The target is a membrane protein from Burkholderiaceae.

Target sequence: MPLRSLLRRAANCALAGAIGLAAAPAFARPGIDGVRFDPARTVRYQCDEGKQLTVRYFNSTDNQIAILRLDGKPLLFVSVLTGSGARYAHGAHLWITKGDEGMLEDLTKGENAPPVYANCRAVK

Starting nanobody, numbered sequentially along the chain: EVQLQESGGGLVQAGGSLRLSCAASGSTFSLYIMGWYRQAPGKQREVVAVISPDGTAGYVDSVKGRFTISRDNAKNTVYLQMNSLKPEDTAVYYCNVDVRPRGRNTEWGKGTLVTVSS

Every structure and outcome here reflects a model's prediction, and none is a laboratory measurement.

## Mutant 1: four CDR positions

Leu31 to Phe, Ile33 to Ala, Gly58 to Glu and Arg102 to Asn are together likely to be very detrimental relative to the starting design, which remains the incumbent. Originally, binder Leu31 shares a backbone hydrogen bond with target Leu81, and Ile33 rests against target Val80, Ala89 and Leu107. Binder Gly58 and Arg102 only graze the target. The mutant cannot be placed reliably, and no one mutation can be blamed.

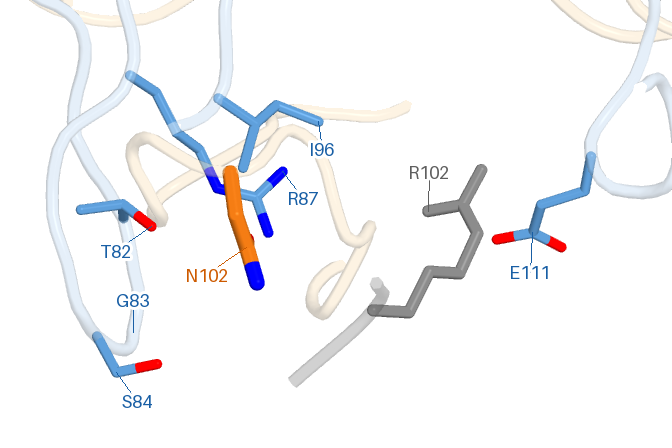
Arg102 to Asn, laid onto the earlier pose near target Thr82, Arg87 and Glu111, with the old side chain gray, the new one orange and target residues blue. Here and below, any dashes link polar atoms that lie close in one sampled model; the text counts only contacts that most of the models share.

## Mutant 2: position 50

The predicted verdict on Val50 to Pro, in CDR2, is reduced binding. The valine sits against target Ala92 and Leu107, while the mutant has no dependable pose. Proline lacks a backbone NH and may distort the strand supporting this hydrophobic contact.

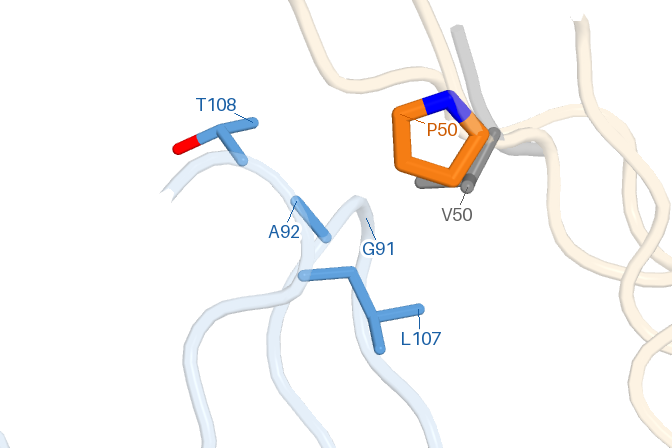
Val50 to Pro, with target Ala92 and Leu107.

## Mutant 3: position 32

Next is Tyr32 to Gln, in CDR1. It greatly helps predicted binding and becomes the incumbent. Both side chains touch target Leu81. Binder Leu31 loses its packing against that leucine, and binder Arg100 loses a hydrogen bond to target Gly110. These losses do not explain the gain, though a slimmer, flexible residue may fit better here than a ring.

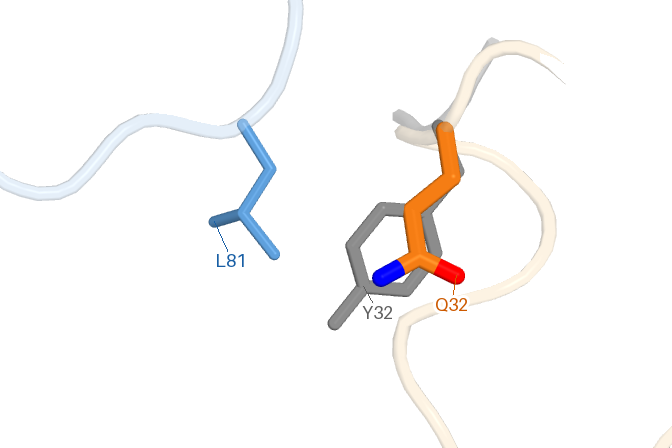
Tyr32 to Gln, with target Leu81.

## Mutant 4: position 101

For Pro101 to Ala, in CDR3, predicted binding moves in neither direction, and the incumbent stays. The residue trades target Ile96 for Leu94, and binder Arg100 gains a hydrogen bond to the backbone of target Leu107. The rearrangement appears to be an even exchange.

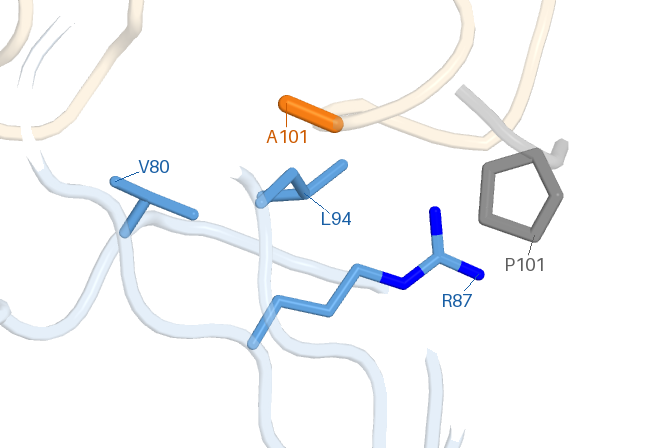
Pro101 to Ala, with the old binder laid onto the new pose near target Val80, Arg87 and Leu94.

## Mutant 5: position 56

With Thr56 to Ser, in CDR2, modelled affinity is neither gained nor lost, so the mutation is set aside. Threonine leans on target His90 and Gly91, whereas serine hydrogen-bonds to the Gly91 backbone. Binder Val60 also loses contact with target Thr108. The threonine methyl seems dispensable.

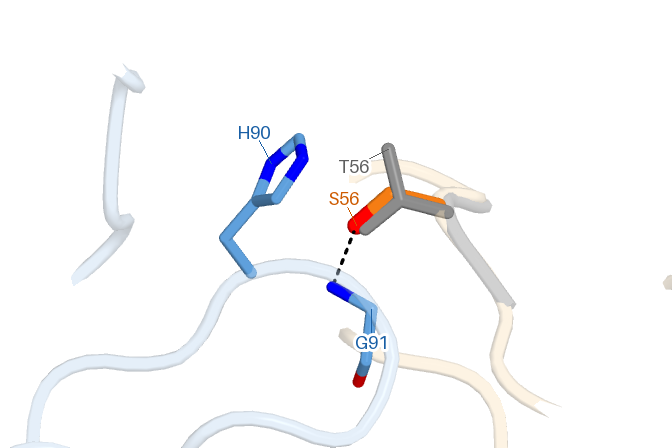
Thr56 to Ser, with target His90 and Gly91.

## Mutant 6: position 99

With Val99 to Arg, in CDR3, binding is expected to stay level with the incumbent, which is kept. Either residue only brushes target Arg87. Binder Asp98 gains a salt bridge to that arginine and binder Leu31 settles back against target Leu81, without evident benefit.

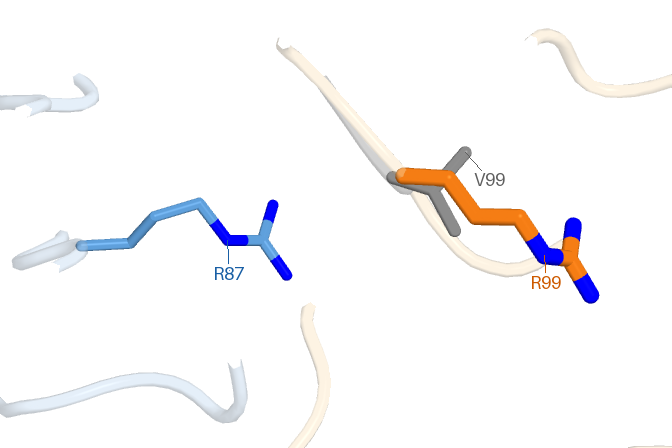
Val99 to Arg, with target Arg87.

## Mutant 7: position 54

Asp54 to His, in CDR2, is likely to be strongly detrimental to binding and is dropped. Histidine keeps the aspartate's contact with target Val78, but binder Pro53 loses its own. Binder Ser52 also loses its contact with target Ala89 and its hydrogen bond to the Gly91 backbone. The larger ring may push this loop out of position.

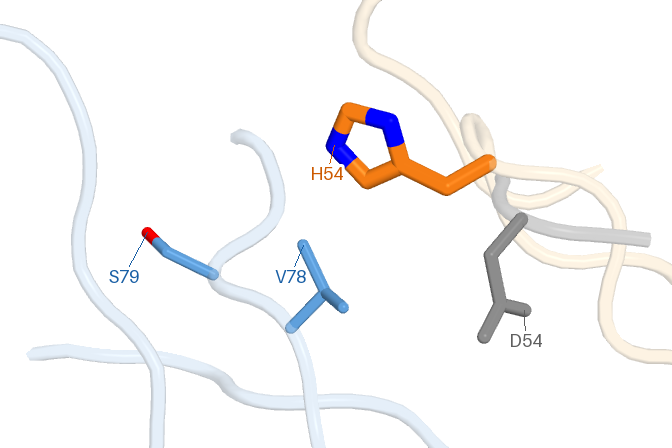
Asp54 to His, with target Val78 and Ser79.

## Mutant 8: positions 33, 52, 56 and 99

The computed verdict on Ile33 to Val, Ser52 to Ala, Thr56 to Ser and Val99 to Arg is improved binding, and all four enter the incumbent. In CDR1, Val33 keeps target Val80 but gives up Ala89, Leu94 and Leu107. In CDR2, Ala52 still meets target Ala89 but cannot make the serine's hydrogen bond to the Gly91 backbone. Binder Ser56 now supplies one, while touching target His90.

Binder Arg99 stays peripheral, and the Asp98 salt bridge and Leu31 packing of mutant 6 reappear. The mutations at 56 and 99 are each neutral alone, so the gain may come from the other two or from the combination.

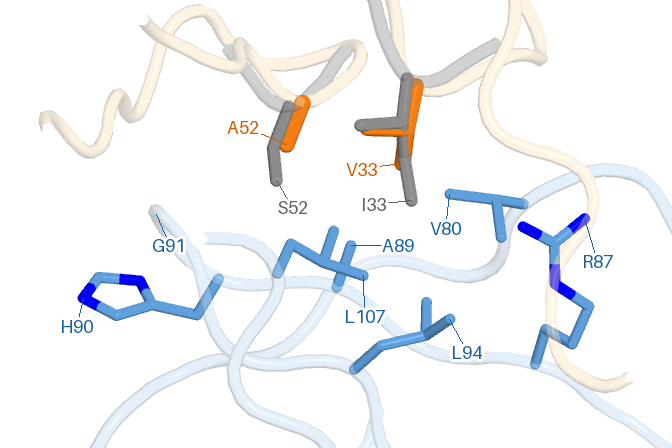
Ile33 to Val and Ser52 to Ala, with target Val80, Ala89, Gly91 and Leu107.

## Mutant 9: position 54

Consider Asp54 to Met. It badly hurts predicted binding, and the incumbent stands. Methionine also touches target Val78, yet binder Leu31 and Gln32 stop packing against target Leu81. A hydrophobic partner for Val78 is evidently not enough. As with histidine, neighboring contacts suffer, suggesting that the short aspartate helps seat the loops.

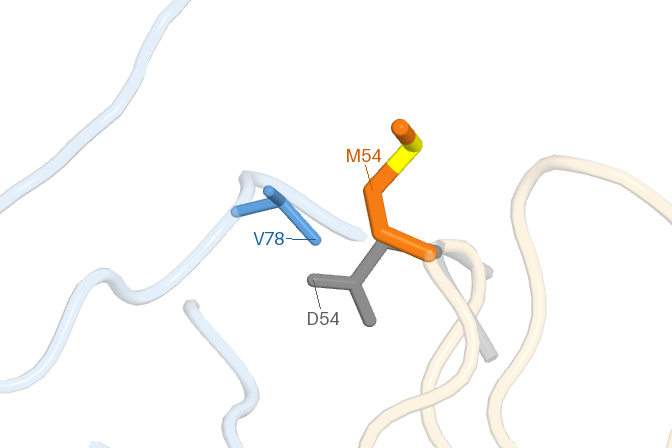
Asp54 to Met, with target Val78.

## Mutant 10: position 33

For Val33 to Ala, predicted binding heads sharply downward, so valine stays. Alanine scarcely reaches target Val80, binder Leu31 slips off target Leu81, and binder Arg100 loses its salt bridge with target Glu105. A methyl group is probably too small to fill this hydrophobic spot, which may also bear on mutant 1.

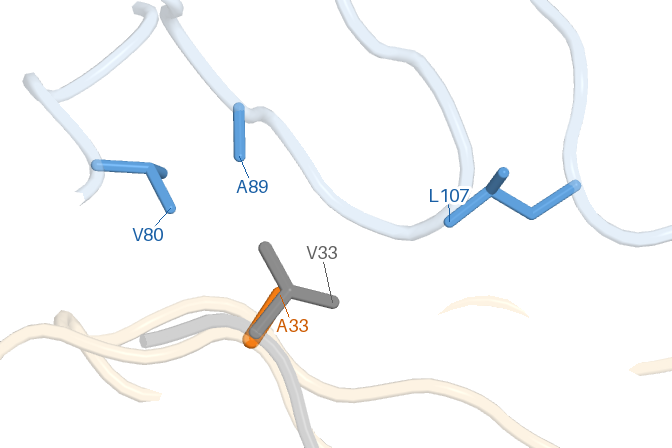
Val33 to Ala, with target Val80, Ala89 and Leu107.

## Mutant 11: position 101

As a result of Pro101 to Ala on the current incumbent, modelled affinity is gained, and the mutation is carried forward. The residue moves from target Ile96 and Met103 to Leu94, and binder Arg99 forms a salt bridge with target Glu111. Binder Asp98 gives up its backbone hydrogen bond and salt bridge to target Arg87, and binder Leu31 loses its Leu81 packing.

This mutation is neutral in mutant 4, where position 99 is valine. Removing proline may free CDR3 in a way that pays off once an arginine can reach Glu111, although the two backgrounds differ elsewhere too.

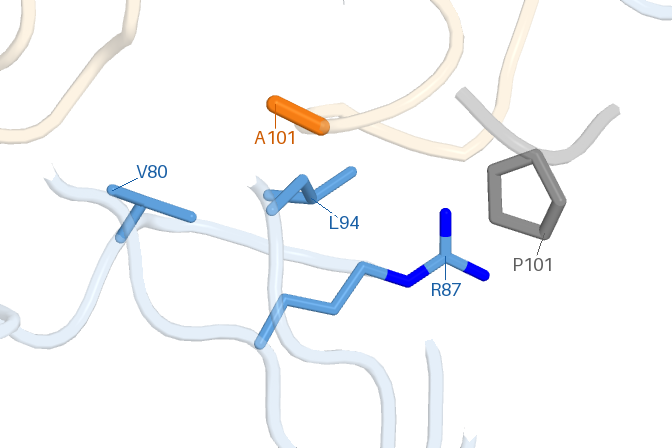
Pro101 to Ala, with the old binder laid onto the new pose near target Val80, Arg87 and Leu94.

## Mutant 12: position 98

With Asp98 to Ile, in CDR3, binding is expected to match the incumbent, which is retained. Both residues lie against target Leu107. Binder Leu31 and Val60 regain packing, and the backbone hydrogen bond to target Arg87 passes from binder Arg100 to Arg99. However, Arg99 loses its salt bridge and binder Ala101 leaves target Leu94. Gains and losses seem to cancel.

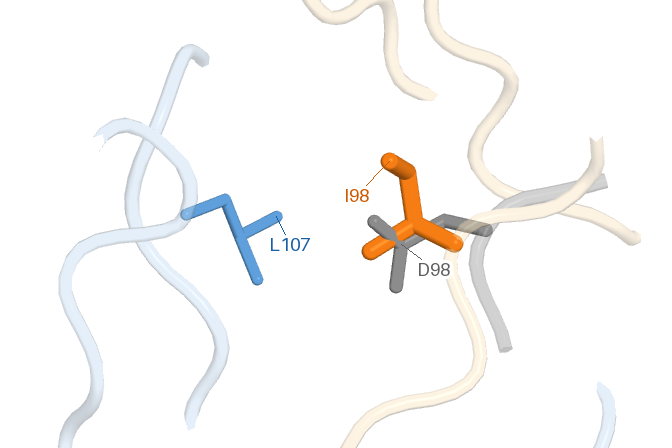
Asp98 to Ile, with target Leu107.

## Mutant 13: CDR2 and CDR3

Asp54 to Glu, Ser56 to Gly, Tyr59 to Arg and Gly103 to Arg are together likely to be highly detrimental, and none is kept. The model finds no convincing pose. In the incumbent, binder Tyr59 and Gly103 hardly meet the target, while Asp54 contacts target Val78 and Ser56 bonds to target Gly91. Lengthening residue 54 and removing the serine hydroxyl are plausible causes, but neither is isolated.

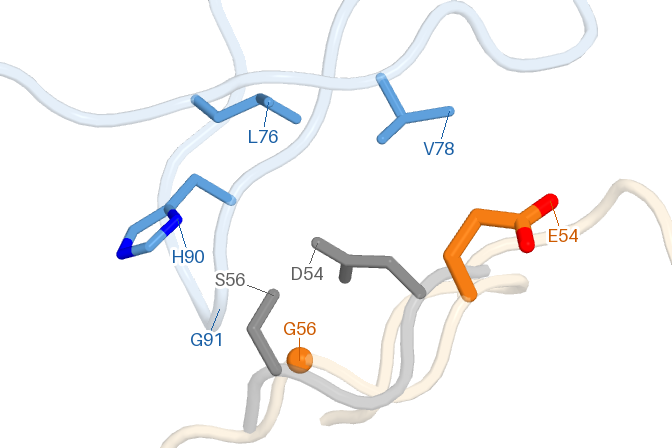
Asp54 to Glu and Ser56 to Gly, with target Val78, His90 and Gly91.

## Mutant 14: position 102

The predicted verdict on Arg102 to Ser, in CDR3, is unchanged binding, and arginine stays. It lies along target Leu81, whereas serine only skims Leu81, Thr82, Gly83 and Arg87. Binder Val60 regains target Thr108. The long side chain appears inessential.

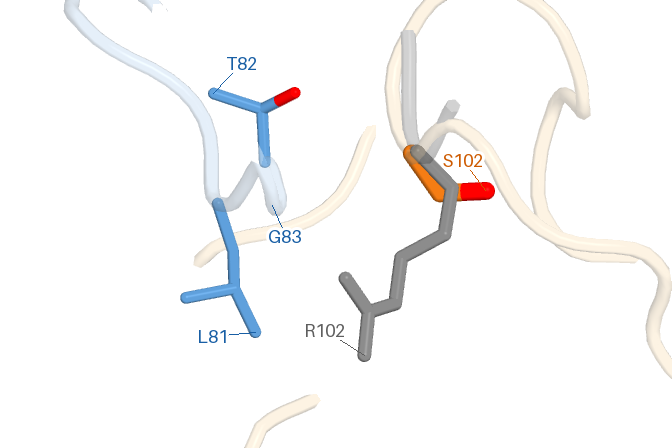
Arg102 to Ser, with target Leu81, Thr82 and Gly83.

## Mutant 15: position 106

Take Thr106 to Arg, in CDR3. It leaves predicted binding about where it is and is not adopted. Neither residue makes lasting contact with the target, which probably explains why the added charge is tolerated.

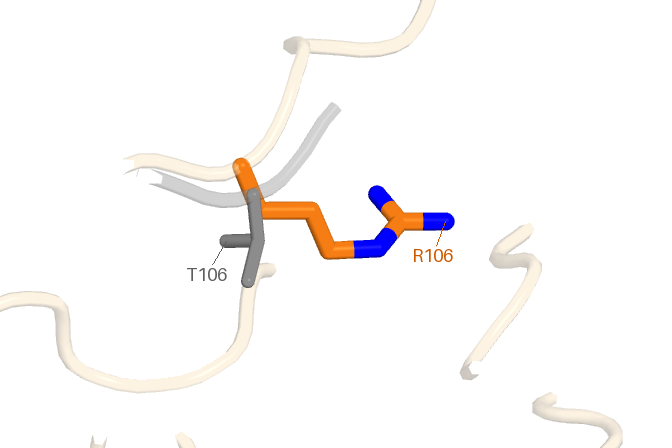
Thr106 to Arg, with no target residue close enough to be drawn.

## Overall result and target preferences

The best design is mutant 11, which has a confidently modelled interface and is predicted to bind far better than the start. It carries Tyr32 to Gln, Ile33 to Val, Ser52 to Ala, Thr56 to Ser, Val99 to Arg and Pro101 to Ala.

Final sequence: EVQLQESGGGLVQAGGSLRLSCAASGSTFSLQVMGWYRQAPGKQREVVAVIAPDGSAGYVDSVKGRFTISRDNAKNTVYLQMNSLKPEDTAVYYCNVDRRARGRNTEWGKGTLVTVSS

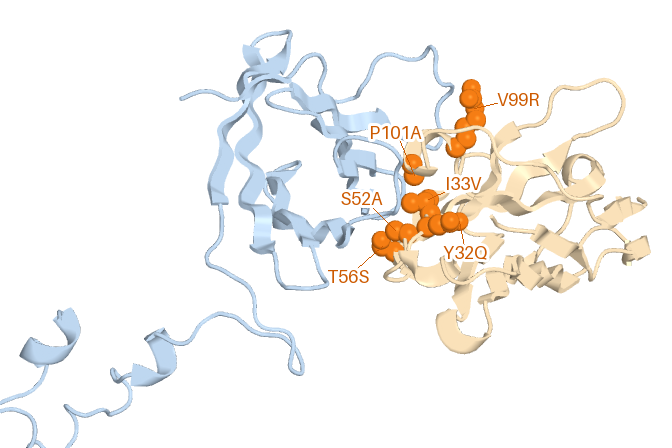
The final complex, with the target pale blue, the binder pale orange and side chains that differ from the start as orange spheres.

The predictions favor compact hydrophobic residues against the target's nonpolar surface. Binder Val47 meets target Thr108, Val50 covers Ala92 and Leu107, Ala52 meets Ala89, and Pro53 covers Val78 and Val80. Around target Leu81, the favored design has a backbone hydrogen bond from binder Leu31, glutamine rather than tyrosine at 32, and valine at 33. A small hydroxyl side chain at binder 56 suits the target Gly91 backbone.

In CDR3, the favored arrangement pairs binder Arg99 with target Glu111 and places Ala101 against target Leu94. Binder Arg100, never mutated, bridges to target Glu105 and hydrogen-bonds to Arg87, Leu107 and Lys109. Binder positions 98, 102 and 106 tolerate the single substitutions tried. The predictions argue against proline at 50, alanine at 33 and larger replacements for Asp54.